# Variants of a minibinder against 5-formyltetrahydrofolate cyclo-ligase

Target, 5-formyltetrahydrofolate cyclo-ligase from Paracoccaceae: MAGEVAPDYFDPLAVDEAAARDAARWRKAERARLLAEREVLTNAQRADMDAAVAVHLDRVLKDRFGGAEGMVVAAYWPIRAEVDLRDWMARQASHGIRVALPVVTAPDAPLVFRPWSPDAPMRAGRWNIPEPATDQVLAPQIVLAPLVGWDRARFRMGYGGGFYDRTLASMTPRPYAIGIGLAAAGLRTIYPQPHDVALDLIVTEKGTA

Starting minibinder, 69 residues: GLTKEQYDALEEWIMLGMIAYRRGALNKKEVREDLLEFYTVEDAQMVLEDNKPYMTPEDYENMKEVLSL

This is the structural model for those sequences.
Amino acid sequence: MAGEVAPDYFDPLAVDEAAARDAARWRKAERARLLAEREVLTNAQRADMDAAVAVHLDRVLKDRFGGAEGMVVAAYWPIRAEVDLRDWMARQASHGIRVALPVVTAPDAPLVFRPWSPDAPMRAGRWNIPEPATDQVLAPQIVLAPLVGWDRARFRMGYGGGFYDRTLASMTPRPYAIGIGLAAAGLRTIYPQPHDVALDLIVTEKGTA
Amino acid sequence: GLTKEQYDALEEWIMLGMIAYRRGALNKKEVREDLLEFYTVEDAQMVLEDNKPYMTPEDYENMKEVLSL
Repeated sequence: MAGEVAPDYFDPLAVDEAAARDAARWRKAERARLLAEREVLTNAQRADMDAAVAVHLDRVLKDRFGGAEGMVVAAYWPIRAEVDLRDWMARQASHGIRVALPVVTAPDAPLVFRPWSPDAPMRAGRWNIPEPATDQVLAPQIVLAPLVGWDRARFRMGYGGGFYDRTLASMTPRPYAIGIGLAAAGLRTIYPQPHDVALDLIVTEKGTA
Repeated sequence: GLTKEQYDALEEWIMLGMIAYRRGALNKKEVREDLLEFYTVEDAQMVLEDNKPYMTPEDYENMKEVLSL
């Protein structure tokens, strides 16, 4: 049982090689479990969750950002049963929000954000994920980060390589970072690594956290 | 060897390649070409073996085949 050693003594602000290895193994196991659980959801369940997240996001933009008109919002193109916000993205673009999508340029590099609209020319990016076919780059003020898991301190568990953590750390001014995930993927702690950065808000199908 | 940052990035690259394969977005040759743009077969094999306990047998065997092409 891995829990007797790793969870209680791990300090996310400290670097202890043995504790870091235990936390890394636990995170790998938890990530695999959460991804498997997400993949067994039905299309109807996913559609309901997508719609609910969109409603909560609309409320956040209204209440926190006055509707966010004229602001740059970086969304994402959904993969592997991530919450699908493409209808939401189109609605924001029609309401004067500048939507951007991430582009992966290389491993270890920060994401680059390119402007998107429903009519924008698209090309196949990494892993055949659609990306805007433009060289223009935007600096987002709000970033939506897809989550595999999350915790009550708002740390993100993604696919492991740290694209969003690296990207947020590289941006000045730092954007308002919203994690998008499922309520069931919330954990007491994900045992964040020393360089992980907490998100500003988590949005799930059940509300904000 | 790989630094911790390079290792973690390769883990993610492998996972995303398998997602693309399972969705039919890339075939195995394309997953291989995408990996080998930045990584060696040896490093990818090492990281794959380290991650075997955390993968489905199907994903593991598919990626093993990708690296054998």

The site was built largely from target loops, which presented a nonpolar patch at Val104, Ala106 and Pro107, the ring of Trp127, and a glycine-rich stretch between Tyr159 and Phe163. Basic target residues, including Lys28, Arg80, Arg126 and Arg166, lay around these features. The binder laid its first helix across the site, while its second helix met target Pro107, Arg126 and Trp127.

All structures and outcomes here reflect a computational prediction of the interface, and none was measured. Each variant was compared with its parent, the best design up to that point.

## 1. Phe38→Met

Binder Phe38, on the second helix, rested against target Ala106, Pro107 and Arg126. Phe38→Met was flagged as probably looser than the parent in the prediction and was dropped. Methionine kept the alanine and proline contacts but missed the arginine, and binder Asp34 lost its polar links to target Arg126 and Trp127. A flexible chain may have filled this patch less well than a flat ring.

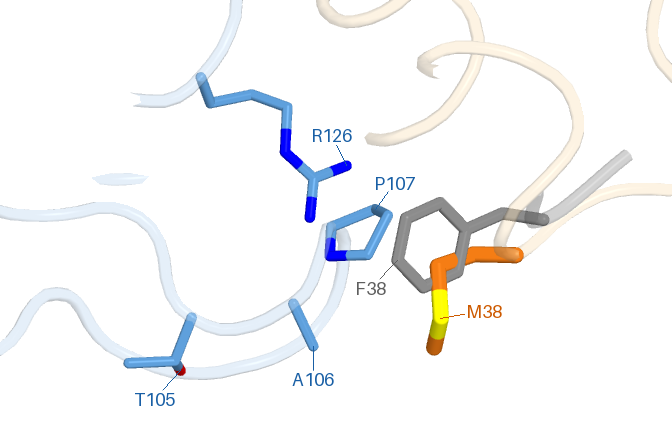
Binder Phe38→Met, with the old side chain in gray, the new one in orange, and target Thr105, Ala106, Pro107 and Arg126 in blue. Dashes in these pictures mark polar contacts in a single prediction; the text goes by what most predictions agree on, which may be fewer bonds.

## 2. Ala20→Met

The methyl group of binder Ala20, on the first helix, touched target Trp127. The Ala20→Met edit compromised predicted affinity, so the parent stayed. Methionine additionally reached target Ile79 and Ile129, but binder Trp13 left target Ala106, and binder Asp34 lost its salt bridge to target Arg126. The extra bulk probably shifted the binder enough to outweigh the added contacts.

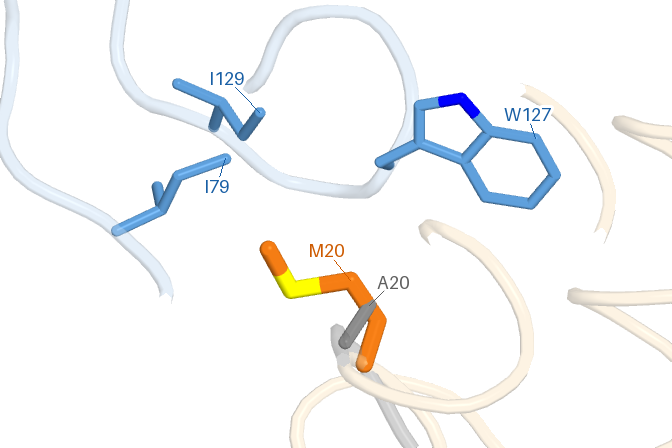
Binder Ala20→Met beside target Ile79, Trp127 and Ile129.

## 3. Ala20→Leu

This variant put a branched side chain where binder Ala20 met target Trp127. With Ala20→Leu, the computed affinity fell, and the edit was discarded. The complex could not be modelled reliably, leaving no new contacts to read. Together with the methionine result, this suggested that the helix sat too close to the target here to take a large residue comfortably.

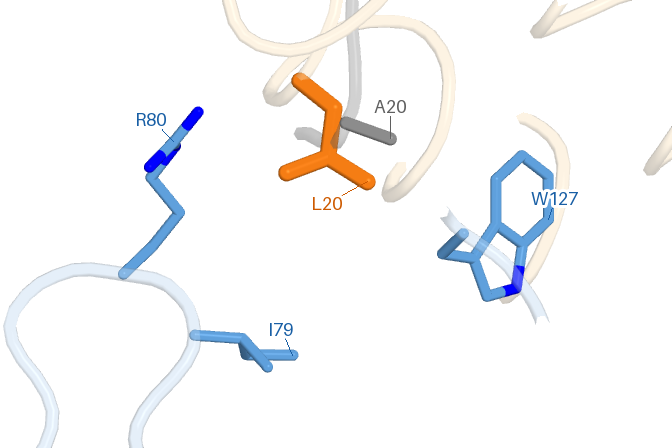
Binder Ala20→Leu with target Ile79, Arg80 and Trp127.

## 4. Phe38→Tyr

The edit added a hydroxyl to the binder ring lying against target Ala106, Pro107 and Arg126. Status of Phe38→Tyr: predicted affinity retained, parent unchanged. Tyrosine stayed on the alanine and proline and formed a hydrogen bond to the backbone of target Thr105. Like methionine, it gave up the arginine contact, so the aromatic ring seemed to matter more than that particular interaction.

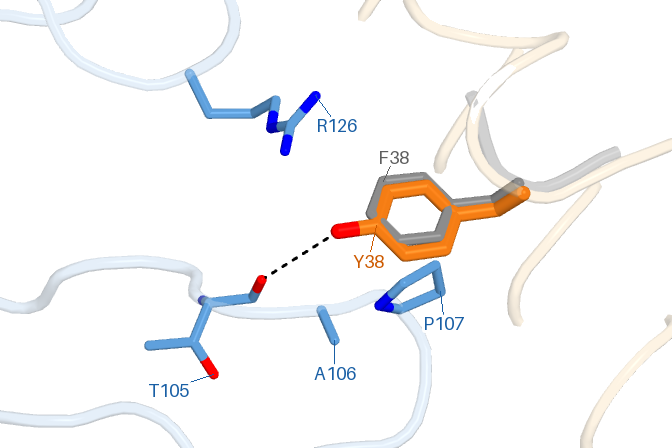
Binder Phe38→Tyr among target Thr105, Ala106, Pro107 and Arg126.

## 5. Tyr39→Leu

Binder Tyr39, in the loop after the second helix, leaned on target Pro107. The Tyr39→Leu change seemed to do nothing to modelled affinity and was not kept. Leucine made no lasting contact with the target. Binder Ala9, Trp13 and Phe38 also covered that proline, which may have made the tyrosine dispensable.

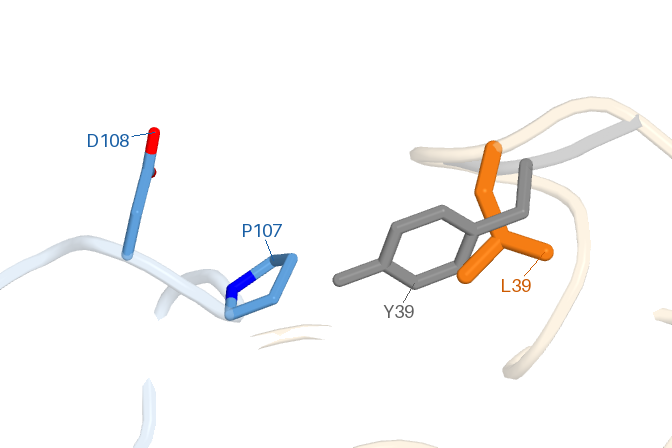
Binder Tyr39→Leu near target Pro107 and Asp108.

## 6. Glu11→Gly

Binder Glu11, on the first helix, formed a salt bridge with target Lys28. Glu11→Gly was flagged as probably indistinguishable from the parent in predicted binding, and the parent stood. The bridge vanished with nothing to replace it. Ion pairs open to water often contribute little, because both charges are well solvated when apart, and that may have applied here.

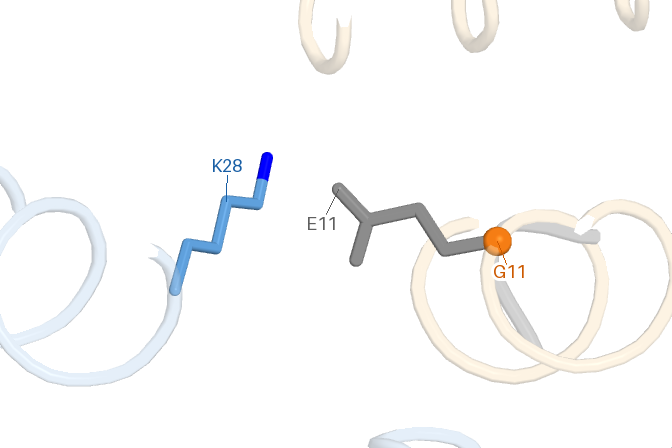
Binder Glu11→Gly opposite target Lys28.

## 7. Asp8→Glu

Binder Asp8, early in the first helix, only grazed target Gly160 and Gly161. The Asp8→Glu edit left expected affinity about the same and was not adopted. The longer acid still just brushed the glycines. Hydrogen bonds appeared elsewhere, from binder Lys4 to target Gln193 and from binder Arg23 to the backbone of target Trp127, but apparently added little.

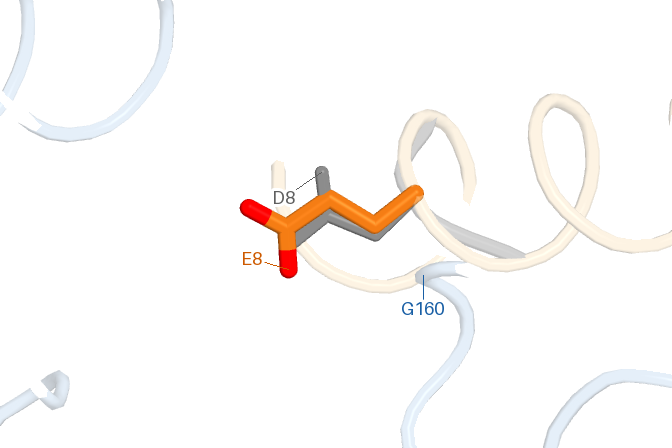
Binder Asp8→Glu next to target Gly160.

## 8. Trp13→Leu

Binder Trp13, midway along the first helix, nestled among target Val104, Ala106, Pro107, Arg126, Trp127 and Phe163. With Trp13→Leu, predicted affinity fell, so tryptophan stayed. No dependable placement of the binder emerged. Leucine, although hydrophobic, was probably too small to span the separate target segments that the broad indole ring had joined.

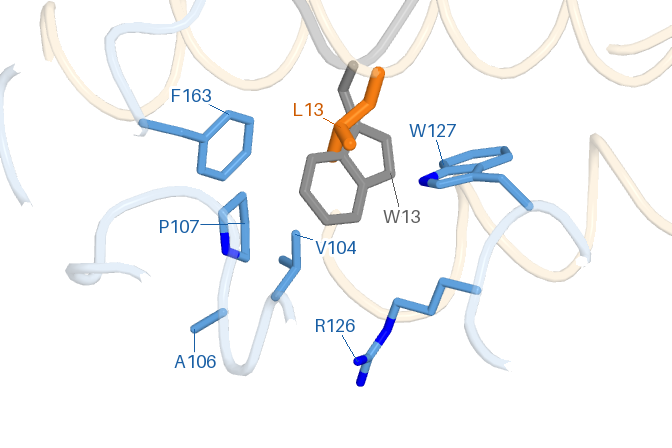
Binder Trp13→Leu with target Val104, Ala106, Pro107, Arg126, Trp127 and Phe163.

## 9. Glu11→Ser

A small polar residue replaced the binder glutamate paired with target Lys28. Status of Glu11→Ser: computed affinity retained, with no change of parent. Serine found no stable partner on the target, while binder Tyr7 picked up a hydrogen bond to the lysine. Glycine had managed without such compensation, so the simpler reading was that the salt bridge mattered little.

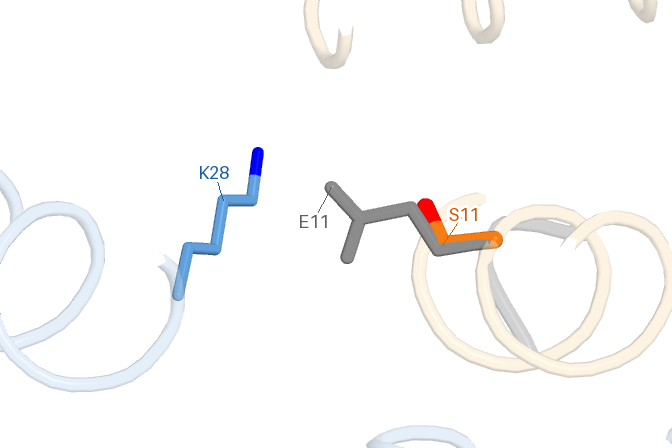
Binder Glu11→Ser alongside target Lys28.

## 10. Glu11→Ala

Here the binder's acidic partner for target Lys28 gave way to alanine, a residue well suited to helices. The Glu11→Ala change seemed to make no difference to predicted affinity and was set aside. Alanine did not hold contact with the target, and binder Tyr7 and Asn51 both hydrogen-bonded to the lysine. With glycine, serine and alanine faring alike, neither charge nor helix preference appeared limiting at this position.

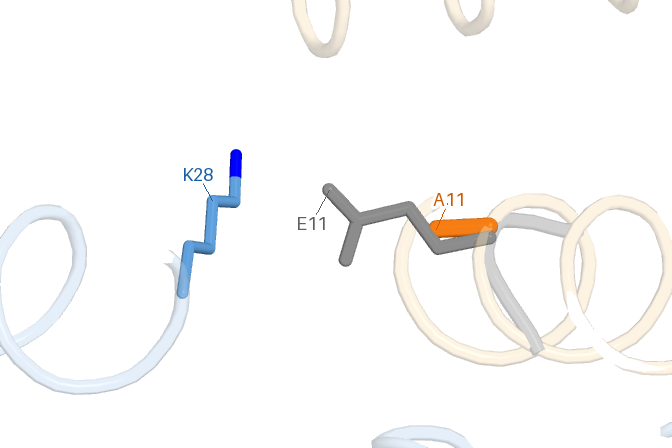
Binder Glu11→Ala shown with target Lys28.

## 11. Glu37→Lys

Binder Glu37, on the second helix, made a salt bridge with target Arg126, and this edit reversed its charge. Glu37→Lys was flagged as probably far looser than the parent in the prediction and was rejected. The bound arrangement was too uncertain to interpret. The likely cause was that an attraction to the arginine had become a repulsion, right beside the patch occupied by binder Trp13 and Phe38.

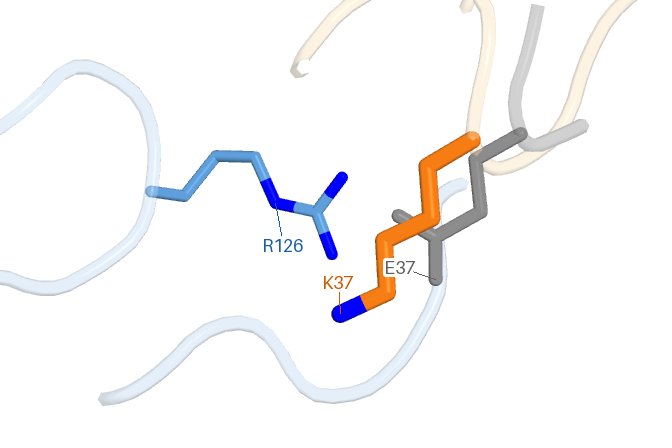
Binder Glu37→Lys beside target Arg126.

## 12. Lys4→Gln

Binder Lys4, near the start of the first helix, had no persistent contact with the target. The Lys4→Gln edit spared modelled affinity without improving it, and the parent remained. Glutamine was equally unengaged, consistent with a peripheral position whose charge had little influence.

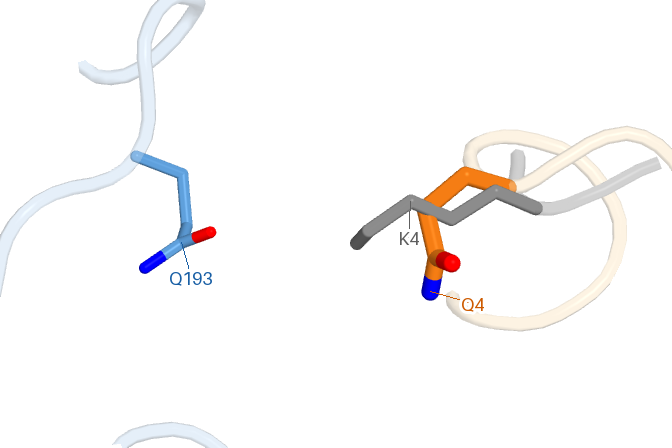
Binder Lys4→Gln with target Gln193.

## 13. Ala25→Ser

Binder Ala25, in the loop between the first two helices, lay against target Asn128. With Ala25→Ser, predicted affinity rose, and this variant became the parent. Serine kept that contact and added a backbone hydrogen bond to the asparagine. Binder Asp34 and Leu35 settled against target Trp127, although the aspartate lost its hydrogen bond to that residue and its salt bridge to target Arg126.

A small polar residue may have favored a better-fitting loop shape. The contacts did not fully explain the gain, however, since the same backbone bond had appeared in variants 1 and 5 without an improvement.

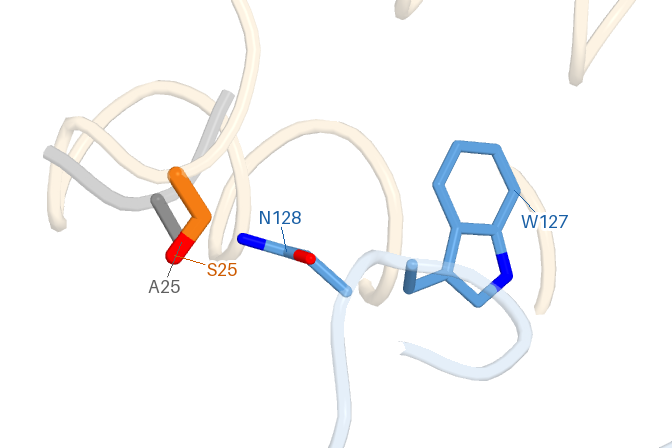
Binder Ala25→Ser near target Trp127 and Asn128.

## 14. Asp8→Thr

In the new parent, which carried Ser25, binder Asp8 still skimmed target Gly160 and Gly161. Status of Asp8→Thr: expected affinity retained, edit not carried forward. Threonine made the same marginal contact. Neither lengthening the acid nor removing its charge had mattered, which suggested that this side chain did little at the interface.

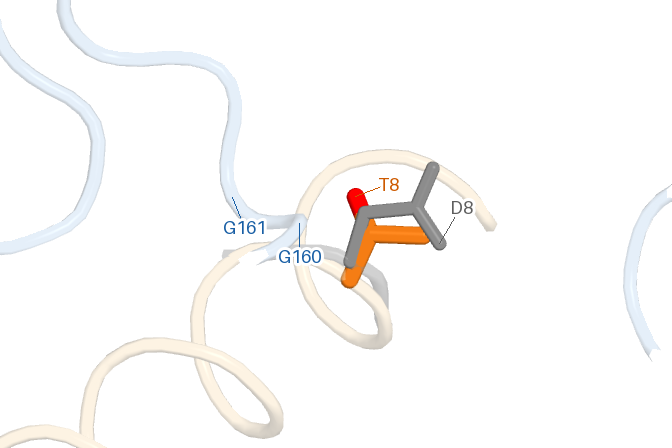
Binder Asp8→Thr next to target Gly160 and Gly161.

## 15. Tyr7→Thr

Binder Tyr7, on the first helix, made only glancing contact with target Lys28. The Tyr7→Thr change seemed to leave computed affinity where it was, so the parent was kept. Threonine had no consistent target contact, and binder Lys4 came close to the similarly charged target Arg27. The ring had probably buried too little surface to be missed.

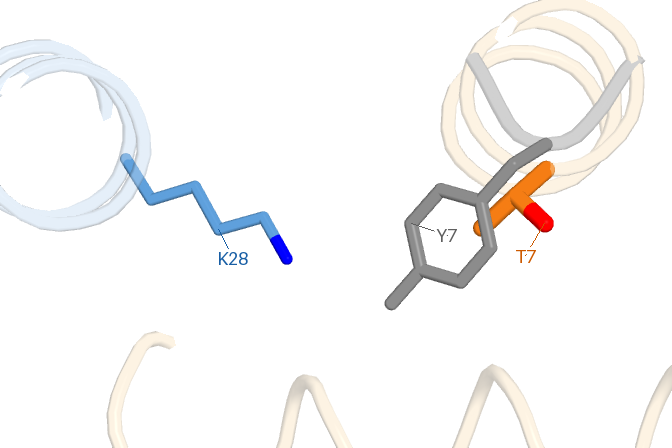
Binder Tyr7→Thr opposite target Lys28.

## 16. Phe38→Ile

Isoleucine replaced the binder ring that covered target Ala106, Pro107 and Arg126. Phe38→Ile was flagged as probably much looser than the parent in predicted binding and was dropped. Only the proline contact survived. A shorter side chain branching close to the backbone presumably could not reach across the patch. Across the variants at this position, aromatic shape appeared to matter more than hydrophobicity alone.

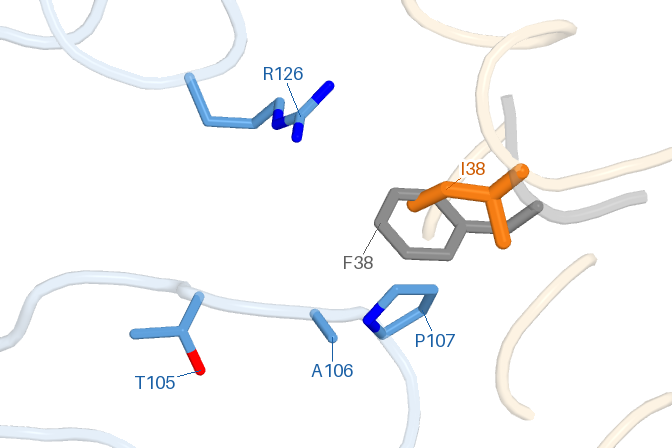
Binder Phe38→Ile with target Thr105, Ala106, Pro107 and Arg126.

## 17. Asp34→Glu

In the parent, binder Asp34 on the second helix rested on target Trp127 and made no salt bridge to the target. The Asp34→Glu edit boosted predicted affinity and was carried forward with Ser25 as the new parent. Glutamate stayed against the tryptophan while also pairing with target Arg126. Its extra methylene probably supplied the reach to do both at once, whereas aspartate had lost the salt bridge whenever it gained that packing.

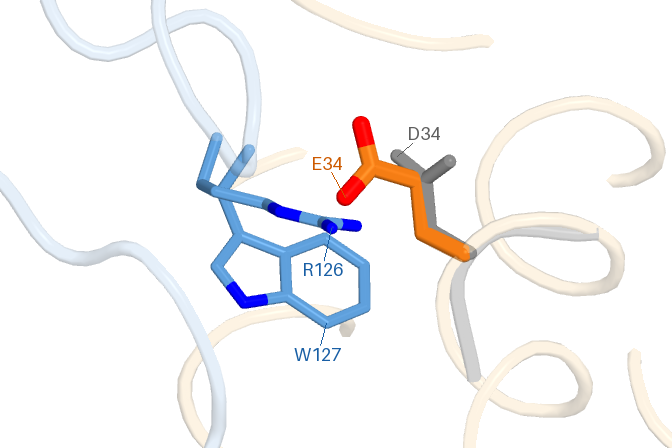
Binder Asp34→Glu beside target Arg126 and Trp127.

## 18. Leu35→Pro

Binder Leu35, within the second helix, lay against target Trp127. With Leu35→Pro, modelled affinity fell sharply, and the edit was rejected. The prediction gave no trustworthy bound structure. Proline lacks the backbone amide hydrogen that a helix relies on, so it probably distorted the segment carrying binder Glu34, Glu37 and Phe38, besides removing the leucine side chain.

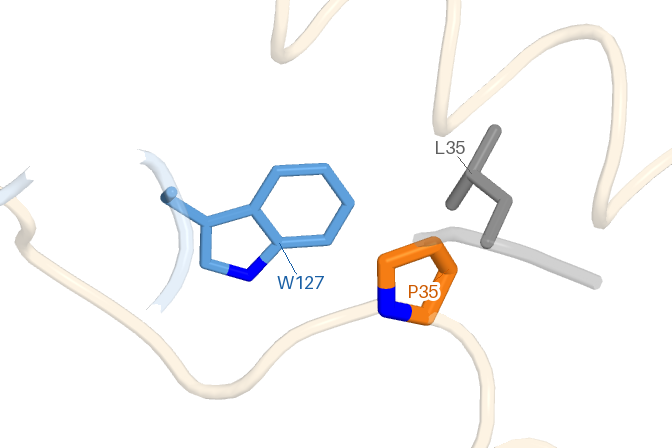
Binder Leu35→Pro, laid onto the parent's pose, with target Trp127.

## The final design and what the target favors

The best design overall carried Ala25→Ser/Asp34→Glu: GLTKEQYDALEEWIMLGMIAYRRGSLNKKEVREELLEFYTVEDAQMVLEDNKPYMTPEDYENMKEVLSL

It was predicted to bind far better than the starting design, and its interface was modelled with confidence.

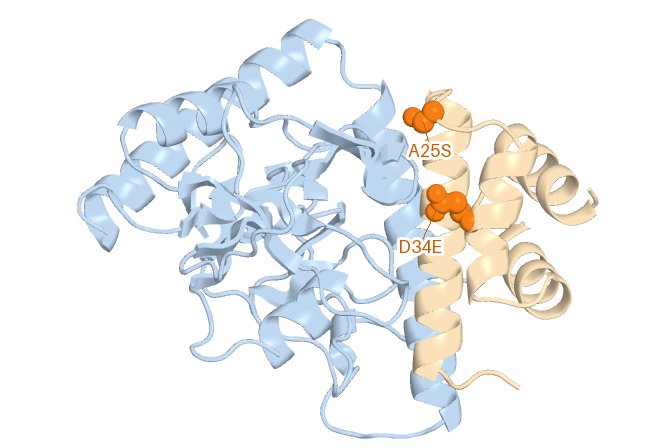
The whole final complex, with the target in pale blue, the binder in pale orange, and the side chains changed by Ala25→Ser/Asp34→Glu as orange spheres.

The predictions favored aromatic side chains over the target patch around Ala106 and Pro107: tryptophan at binder position 13, and phenylalanine or tyrosine at 38. Around target Trp127, they favored a small alanine at binder position 20 and an unbroken second helix bearing Leu35. Target Arg126 was best served by glutamates at binder positions 34 and 37, and target Asn128 by serine rather than alanine at binder position 25.

Other contacts were present but never edited, so their weight remained unknown. These included binder Glu12 on the backbone of target Gly161 and Gly162, binder Met15 and Ile19 against target Tyr159, and salt bridges from binder Glu5 and Arg22 to target Arg166 and Glu39, respectively. Binder positions 4, 7, 8, 11 and 39 tolerated the replacements tried, even when a visible contact disappeared.

In the binder, the predictions argued against shrinking Trp13, replacing the ring at 38 with a nonaromatic chain, adding bulk at 20, putting a positive charge at 37, or interrupting the second helix with proline.